# Designing a minibinder for a Myxococcota 8-oxo-dGTP diphosphatase

The target was an 8-oxo-dGTP diphosphatase from Myxococcota, or possibly one domain of it. The site lay mostly on its strands, with contributions from loops and helices.

Target sequence: MSEQTRKRTLVVAGLMAQDGRVLITQRRADQALPLQWEFPGGKVESGEAPTAALARELTEEIGVTVEVGRIWEVLFHAYPAFDLVMLVYACRIVSGEPRAVEVADVQWVETTRLHEWDILPADRPLVERLVAEGVP

Starting 66-residue minibinder: RRDYEPDPETERIIELLYEMARYAKKHGEEETVKKYRKKFKEKFGLDIPPEVLLRMLRLAIRKLER

The predicted pose of the binder on its target:
């Protein structure tokens, strides 16, 4: 009963780090919040474990196979229309090279330069932590 | 693909966060983090590092005080 009067969303995101850089992807022009940058990931589907959802999304979006590690961060945000929980996992690329498959672009960015990129508001607390603490 | 849609499981995760915050007011942060790491893993399969869960706990406590 109460759950139908509240809107909530569970998403997963991958944090891939190499040489002080992290991987971000650009949303397509035909999506909400078009052409903004984010940490790649997506919604967990029914019956799907969060780590499996993340591995699937990274293959679909940027063509890589990853080993999903530990949760590095959890972001919680209450929007007027819905609540968001985002599980951020540290990931290691084990196969493939990142490329723009279902995203507009893919870039490795030094953590100290992340503020120069048009990052989605929901992801900005993750950027703040990366700038303060460095990569995992 | 961060298409945000309603999800009942997210509501239950948020409810557990606030339960955890209320528990911490009675039992302190250290005991609470140990107890609720197990609960998040058992209920949702979420293996949250203790330092991350502590940050979530402190945020939830602040929201209860508002």
């Amino acid at each position: 009963m109460s759950e139908q009067t509240r809107k909530r969303t569970l998403v997963v995101a991958g944090l891939m780090a190499q040489d002080g850089r992290v991987l971000i992807t650009q949303r397509r022009a035909d999506q909400a919040l078009p052409l903004q940058w984010e940490f790649p990931g997506g919604k967990v589907e029914s019956g799907e474990a969060p780590t499996a959802a993340l591995a699937r999304e990274l293959t679909e979006e940027i063509g890589v196979t990853v080993e999903v590690g530990r949760i590095w961060e959890v972001l919680f945000h209450a929007y007027p229309a819905f609540d968001l929980v985002m599980l951020v996992y540290a990931c290691r690329i084990v196969s493939g090279e990142p490329r723009a498959v279902e995203v507009a672009d893919v870039q490795w960015v030094e953590t100290t330069r992340l503020h120069e990129w048009d990052i989605l508001p929901a992801d900005r607390p993750l950027v703040e932590r990366l700038v303060a603490e460095g990569v995992p | 693909r961060r298409d945000y849609e309603p999800d009942p499981e997210t509501e239950r995760i948020i409810e557990l966060l606030y339960e955890m915050a209320r528990y911490a007011k009675k039992h302190g942060e250290e005991e609470t983090v140990k107890k609720y790491r197990k609960k998040f893993k058992e209920k949702f399969g979420l293996d949250i590092p203790p330092e991350v869960l502590l940050r979530m706990l402190r945020l939830a406590i602040r929201k209860l005080e508002r």

On the target, the site comprised strand residues K7 to L10, W72 to V74, F76 to A78, D83, V85, L87 and Y89, loop residues R6, S46 and I71, and helical residues P50 and R129. All structures and outcomes here are computed predictions, untested by experiment. Each step mutated the current lead, the best design up to that point, and was compared with it.

## Helix 3 and the binder's loops

Step 1 made L59Y in helix 3, and predicted affinity improved over the starting design. The starting binder could not be placed reliably on the target, whereas the variant docked with Y59 against target F76. Contact between the aromatic rings plausibly gave it an anchor that leucine had not provided. L59Y was carried forward.

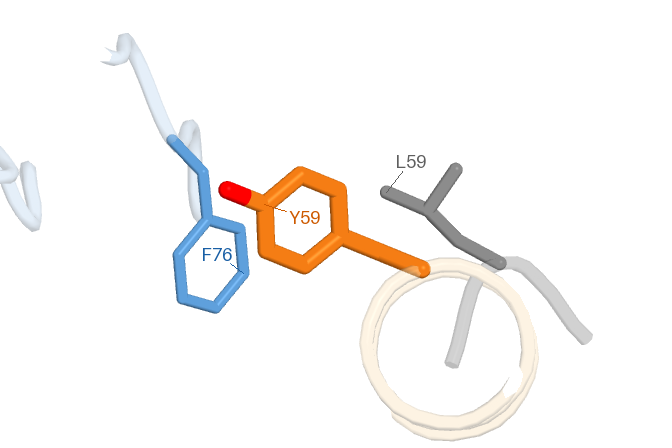
L59Y beside target F76, with the old side chain in gray, the new one in orange and the target in blue. Here and below, any dashes link polar atoms that lie close in one sampled model; the description keeps to bonds found in a majority of the models.

Step 2 tried the loop mutation L46F, which presumably made the binder inferior to the current lead. L46 had rested on target I71 and L87, while F46 kept L87 but exchanged I71 for P50. The larger, rigid ring may have fitted this aliphatic patch less well, and leucine was kept.

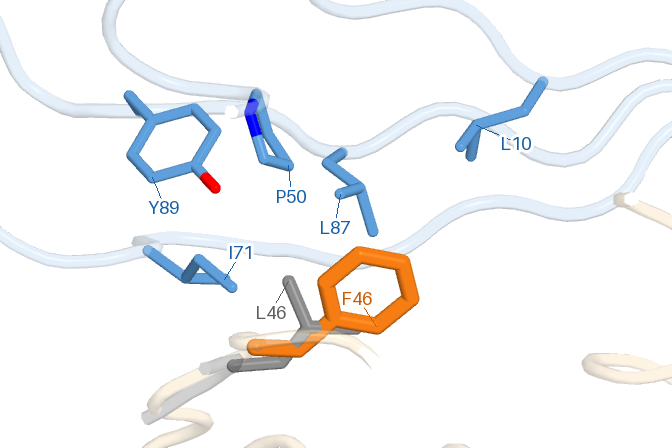
L46F among target L10, P50, I71, L87 and Y89.

Step 3 introduced R1H/P6K in the N-terminal loop, and the binder was predicted to stick more tightly. R1 had formed hydrogen bonds involving backbone atoms with target G41, K43, E57 and E61, plus a salt bridge with E102, and P6 had touched target K7. Neither new residue kept a steady contact. Binder Y4 also left target F82, and binder E5 and T10 lost hydrogen bonds to target T9 and L10, respectively. These losses did not explain the gain, and neither mutation was tested alone. Both were carried forward.

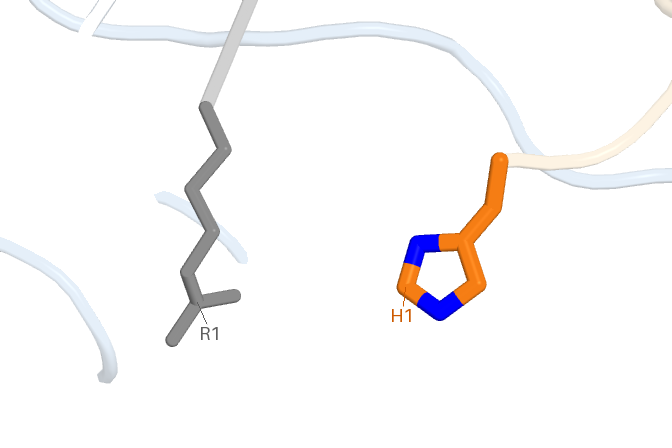
R1H, with the old binder laid onto the new pose and no target residue near enough to draw.

## Helix 1 and the loop before it

Step 4 combined T10S/M20I in helix 1, a strongly affinity-reducing change in the modelled complex. T10 had lain against target R8, T9 and L10, but serine reached only L10. Position 20 had no lasting contact in either form. Binder I14, L17 and Y18 gained contacts with target T9, V85 and R8, respectively, without making up the difference. Losing the threonine methyl may have loosened the fit, although an effect of M20I on the helix could not be excluded.

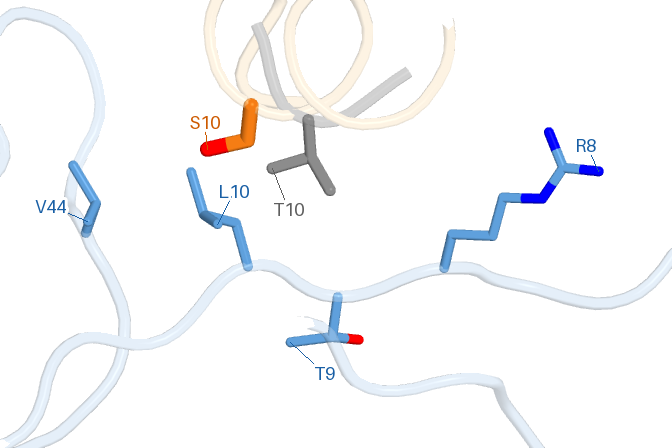
T10S next to target R8, T9, L10 and V44.

Step 5 made D7L in the loop, and computed affinity fell far below that of the current lead. Neither residue engaged the target steadily, yet the binder shifted its pose. Direct contacts offered no explanation for the loss.

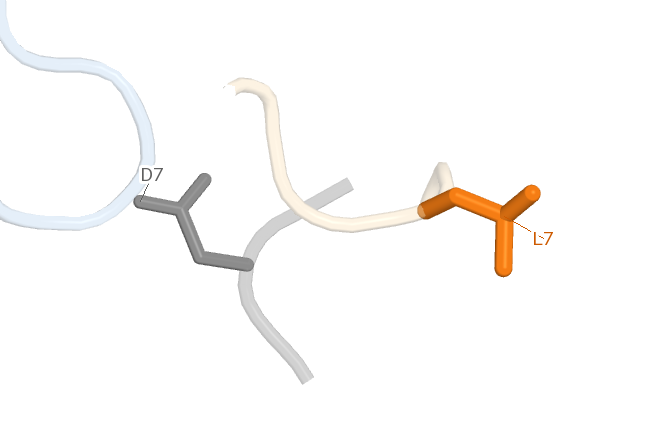
D7L, with the old binder superimposed on the new pose and no target residue within drawing range.

Step 6 tested I14R in helix 1, which was expected to make a far inferior binder. I14 had packed against target R8 and V85. Arginine kept both neighbours but brought its positive charge close to that of R8, so repulsion was a likely contributor. Nearby, binder T10 traded packing on target L10 for a hydrogen bond to its backbone and reached target V85, while binder R55 came against target R129.

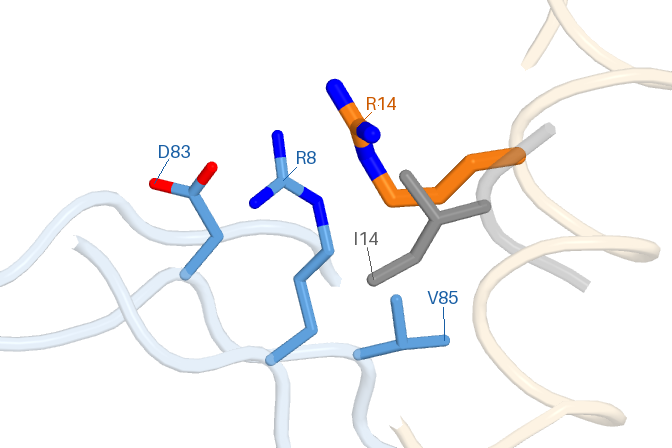
I14R with target R8, D83 and V85.

Step 7 made Y18N, and the binder was predicted to hold on much less tightly. Y18 had leaned on target F76, and with asparagine there the complex no longer had a reliable arrangement. A short polar amide probably could not replace the broad surface of the ring.

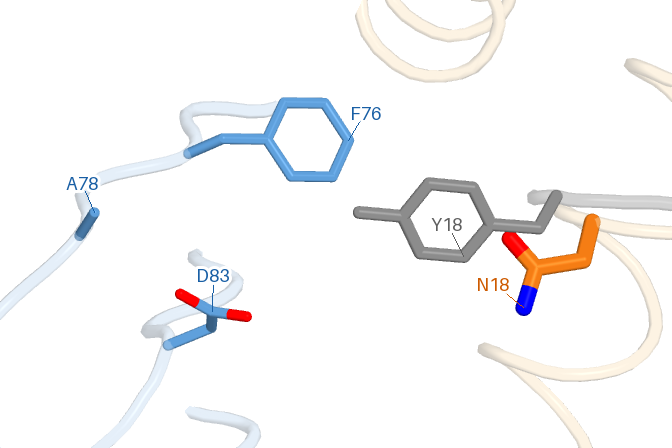
Y18N near target F76, A78 and D83.

## Helices 1 and 3 across the target's strands

Step 8 paired T10S/Y59K, which was modelled as affinity-reducing. S10 again touched only target L10. In the current lead, Y59 had covered target F76 and A78 and hydrogen-bonded to the A78 backbone. Lysine still lay along F76 and formed hydrogen bonds to its backbone and to target H77, but gave up A78. The new polar contacts apparently did not offset the losses, though the cost could not be assigned to either mutation.

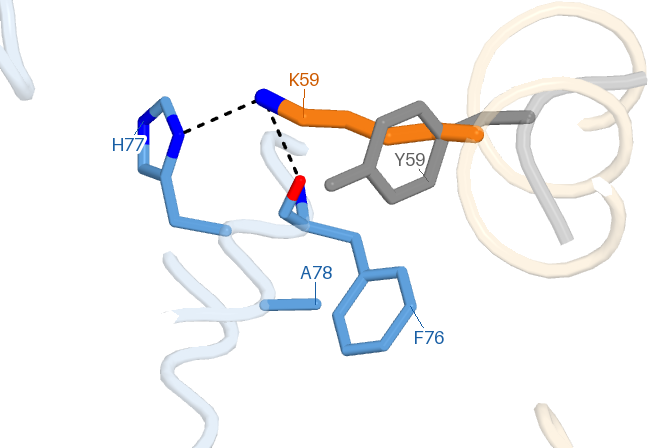
Y59K alongside target F76, H77 and A78.

Step 9 tried I14K, and predicted affinity diminished sharply. The contacts of I14 with target R8 and V85 disappeared, lysine found no steady partner, and the pose moved. Together with I14R, this suggested that a long, positive side chain was a poor substitute for a compact hydrophobic one beside R8.

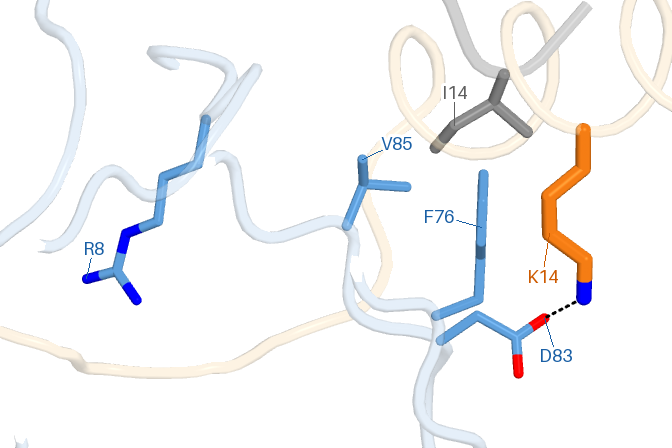
I14K with target R8, F76, D83 and V85.

Step 10 made Y59W, presumably leaving the binder inferior to the current lead at binding the target. Tryptophan still met target F76, but the packing and backbone hydrogen bond to target A78 were lost as the pose changed. Aromatic character alone seemed insufficient, and tyrosine's size and hydroxyl probably suited the span from F76 to A78 better.

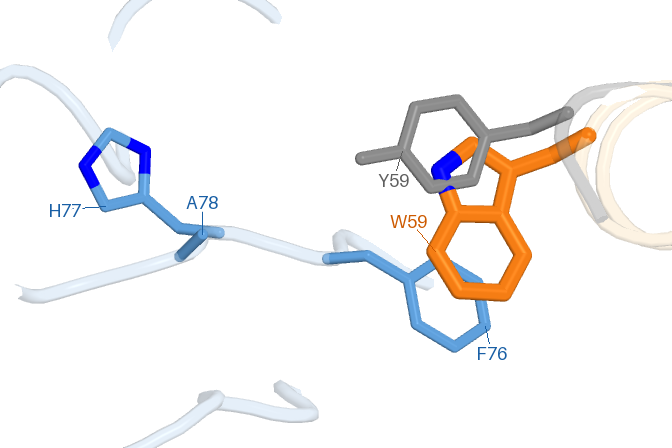
Y59W beside target F76, H77 and A78.

Step 11 introduced M56E in helix 3, and the binder was expected to stick far less tightly. M56 had sat on target V74, whereas the glutamate variant could not be docked with confidence. Placing a carboxylate on this hydrophobic surface would likely strip away its water without supplying a partner for the charge.

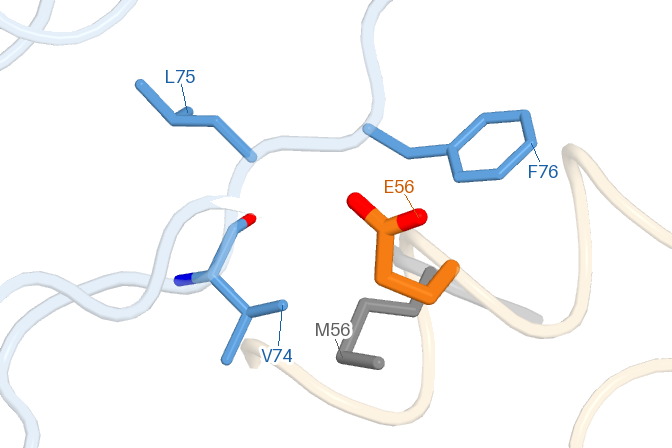
M56E facing target V74, L75 and F76.

Step 12 combined I13Q/I14W in helix 1, a change computed to reduce affinity greatly. I13 had only grazed target L10, while I14 had been seated against target R8 and V85. No dependable pose remained. Crowding by tryptophan would agree with the other results at position 14, but I13Q may also have contributed.

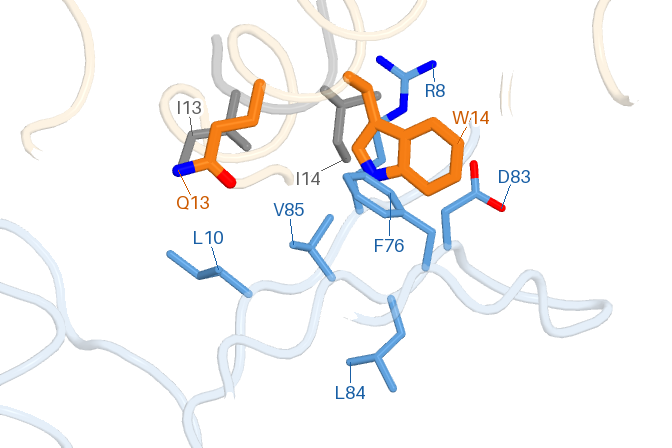
I13Q/I14W among target R8, L10, F76, D83, L84 and V85.

Step 13 made T10D/V52E, and predicted affinity dropped far below that of the current lead. T10 had contacted target R8, T9 and L10, and V52 had contacted target E73 and V74, but the variant's placement was uncertain. Glutamate may have been repelled by E73, and aspartate may have packed worse than threonine. The step did not separate these possibilities.

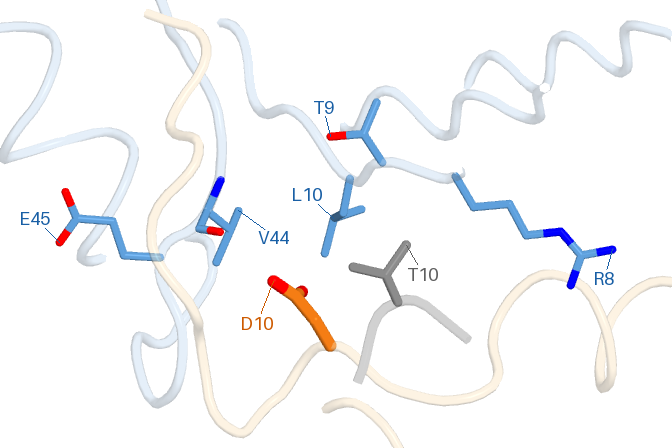
T10D, with the variant laid onto the earlier design's pose, near target R8, T9, L10, V44 and E45.

## Around target V74, F76 and A78

Step 14 tested V52I in helix 3, which was predicted to make the binder far inferior to the current lead. Isoleucine touched target E73 and V74 just as valine had, and binder Y4 gained a contact with target F82. The contacts did not account for so large a loss, although there may have been little room for an extra carbon.

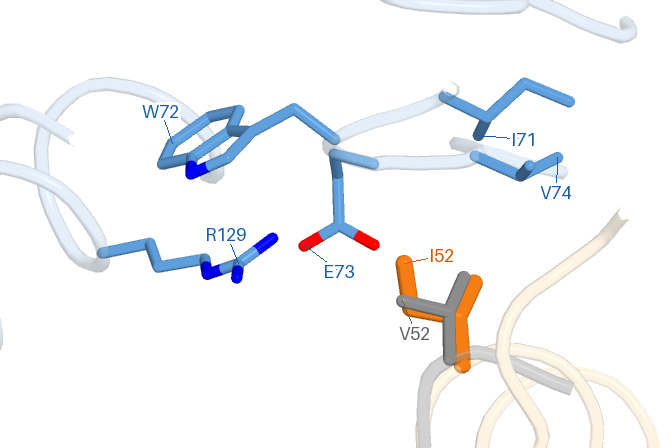
V52I with target I71, W72, E73, V74 and R129.

Step 15 made K63S further along helix 3, and the modelled binder gripped much less tightly. K63 had packed against target A78 and hydrogen-bonded to its backbone, whereas serine merely brushed F76 and A78 and was probably too short to do more. A new backbone hydrogen bond between binder H1 and target G41, and contact between binder Y4 and target F82, did not compensate.

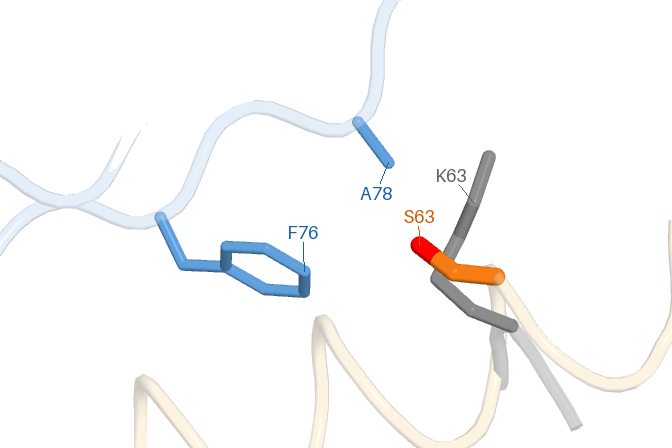
K63S next to target F76 and A78.

Step 16 tried M56V, a strongly affinity-enhancing change in the computed complex. Methionine had contacted target V74, while valine touched both V74 and F76. On helix 1, binder E11 came against target R8, binder I14 reached target D83, and binder Y18 gained a hydrogen bond to D83. A shorter side chain that stayed hydrophobic, unlike glutamate, may have let both helices settle more closely onto the strands. M56V was carried forward.

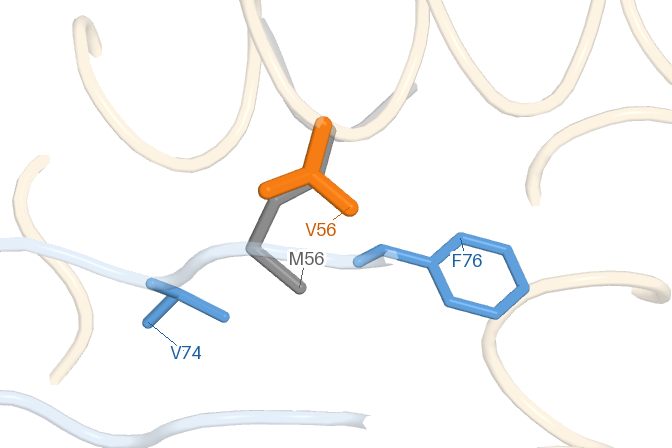
M56V facing target V74 and F76.

Step 17 made Y18F in helix 1, and predicted affinity diminished greatly versus the current lead. Y18 had packed against target F76 and D83 and hydrogen-bonded to D83. Phenylalanine kept F76 and met target R8, but lost D83 as the pose shifted. Binder T10 left target R8, binder I14 left target D83, and binder L17 moved from target F76 to V85. Since only a hydroxyl had been removed, its hydrogen bond probably helped hold helix 1 in place. Tyrosine was kept.

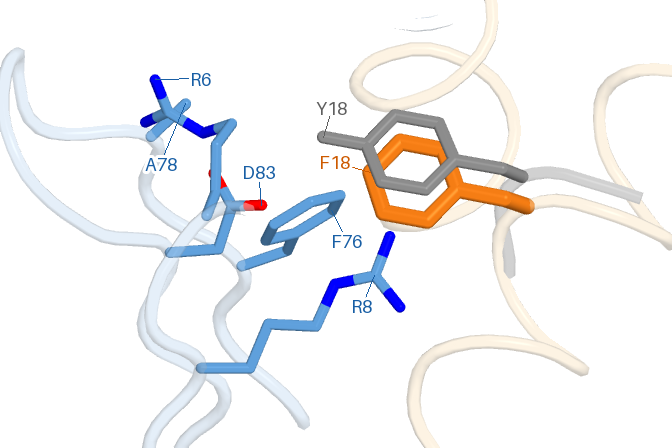
Y18F among target R6, R8, F76, A78 and D83.

## The interface as a whole

The best design came from step 16 and carried R1H/P6K/M56V/L59Y. It had a confidently modelled interface and was predicted to bind far better than the starting design.

Final sequence: HRDYEKDPETERIIELLYEMARYAKKHGEEETVKKYRKKFKEKFGLDIPPEVLLRVLRYAIRKLER

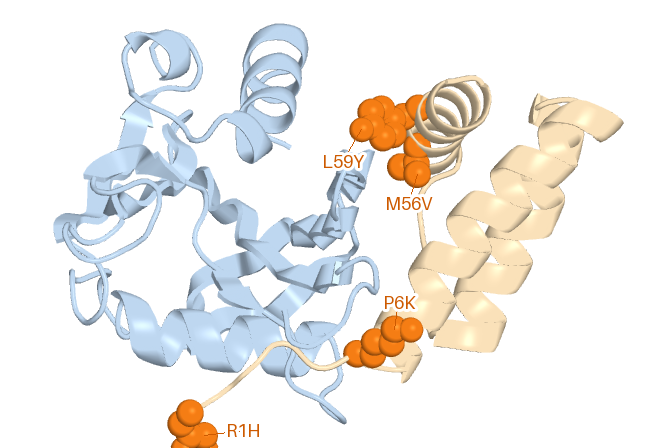
The final complex, with the target in pale blue, the binder in pale orange and the side chains that differ from the start as orange spheres.

The predictions favored a binder that covered target V74 and F76 with closely fitting hydrophobic side chains. Binder L17, Y18, V56, Y59 and A60 gathered around F76, binder I48, V52 and V56 covered V74, and binder L46 extended the surface to target I71 and L87. Tyrosine was preferred at binder positions 18 and 59, where it combined ring packing with a hydrogen bond to target D83 or the A78 backbone, respectively.

Elsewhere on the binder, the predictions favored valine at 52 and 56, isoleucine at 14, leucine at 46 and the long reach of lysine at 63. Threonine at 10 looked useful but was only changed in pairs. Salt bridges from binder E11 and E15 to target R8, and from binder R55 to target E73, were present but never probed. The changes to avoid, as predicted, were positive charge beside target R8, negative charge over target V74, extra bulk at binder positions 46, 52 and 59, and loss of either interface tyrosine's hydrogen bond. The N-terminal loop also called for care, since D7L lowered computed affinity sharply without any steady target contact.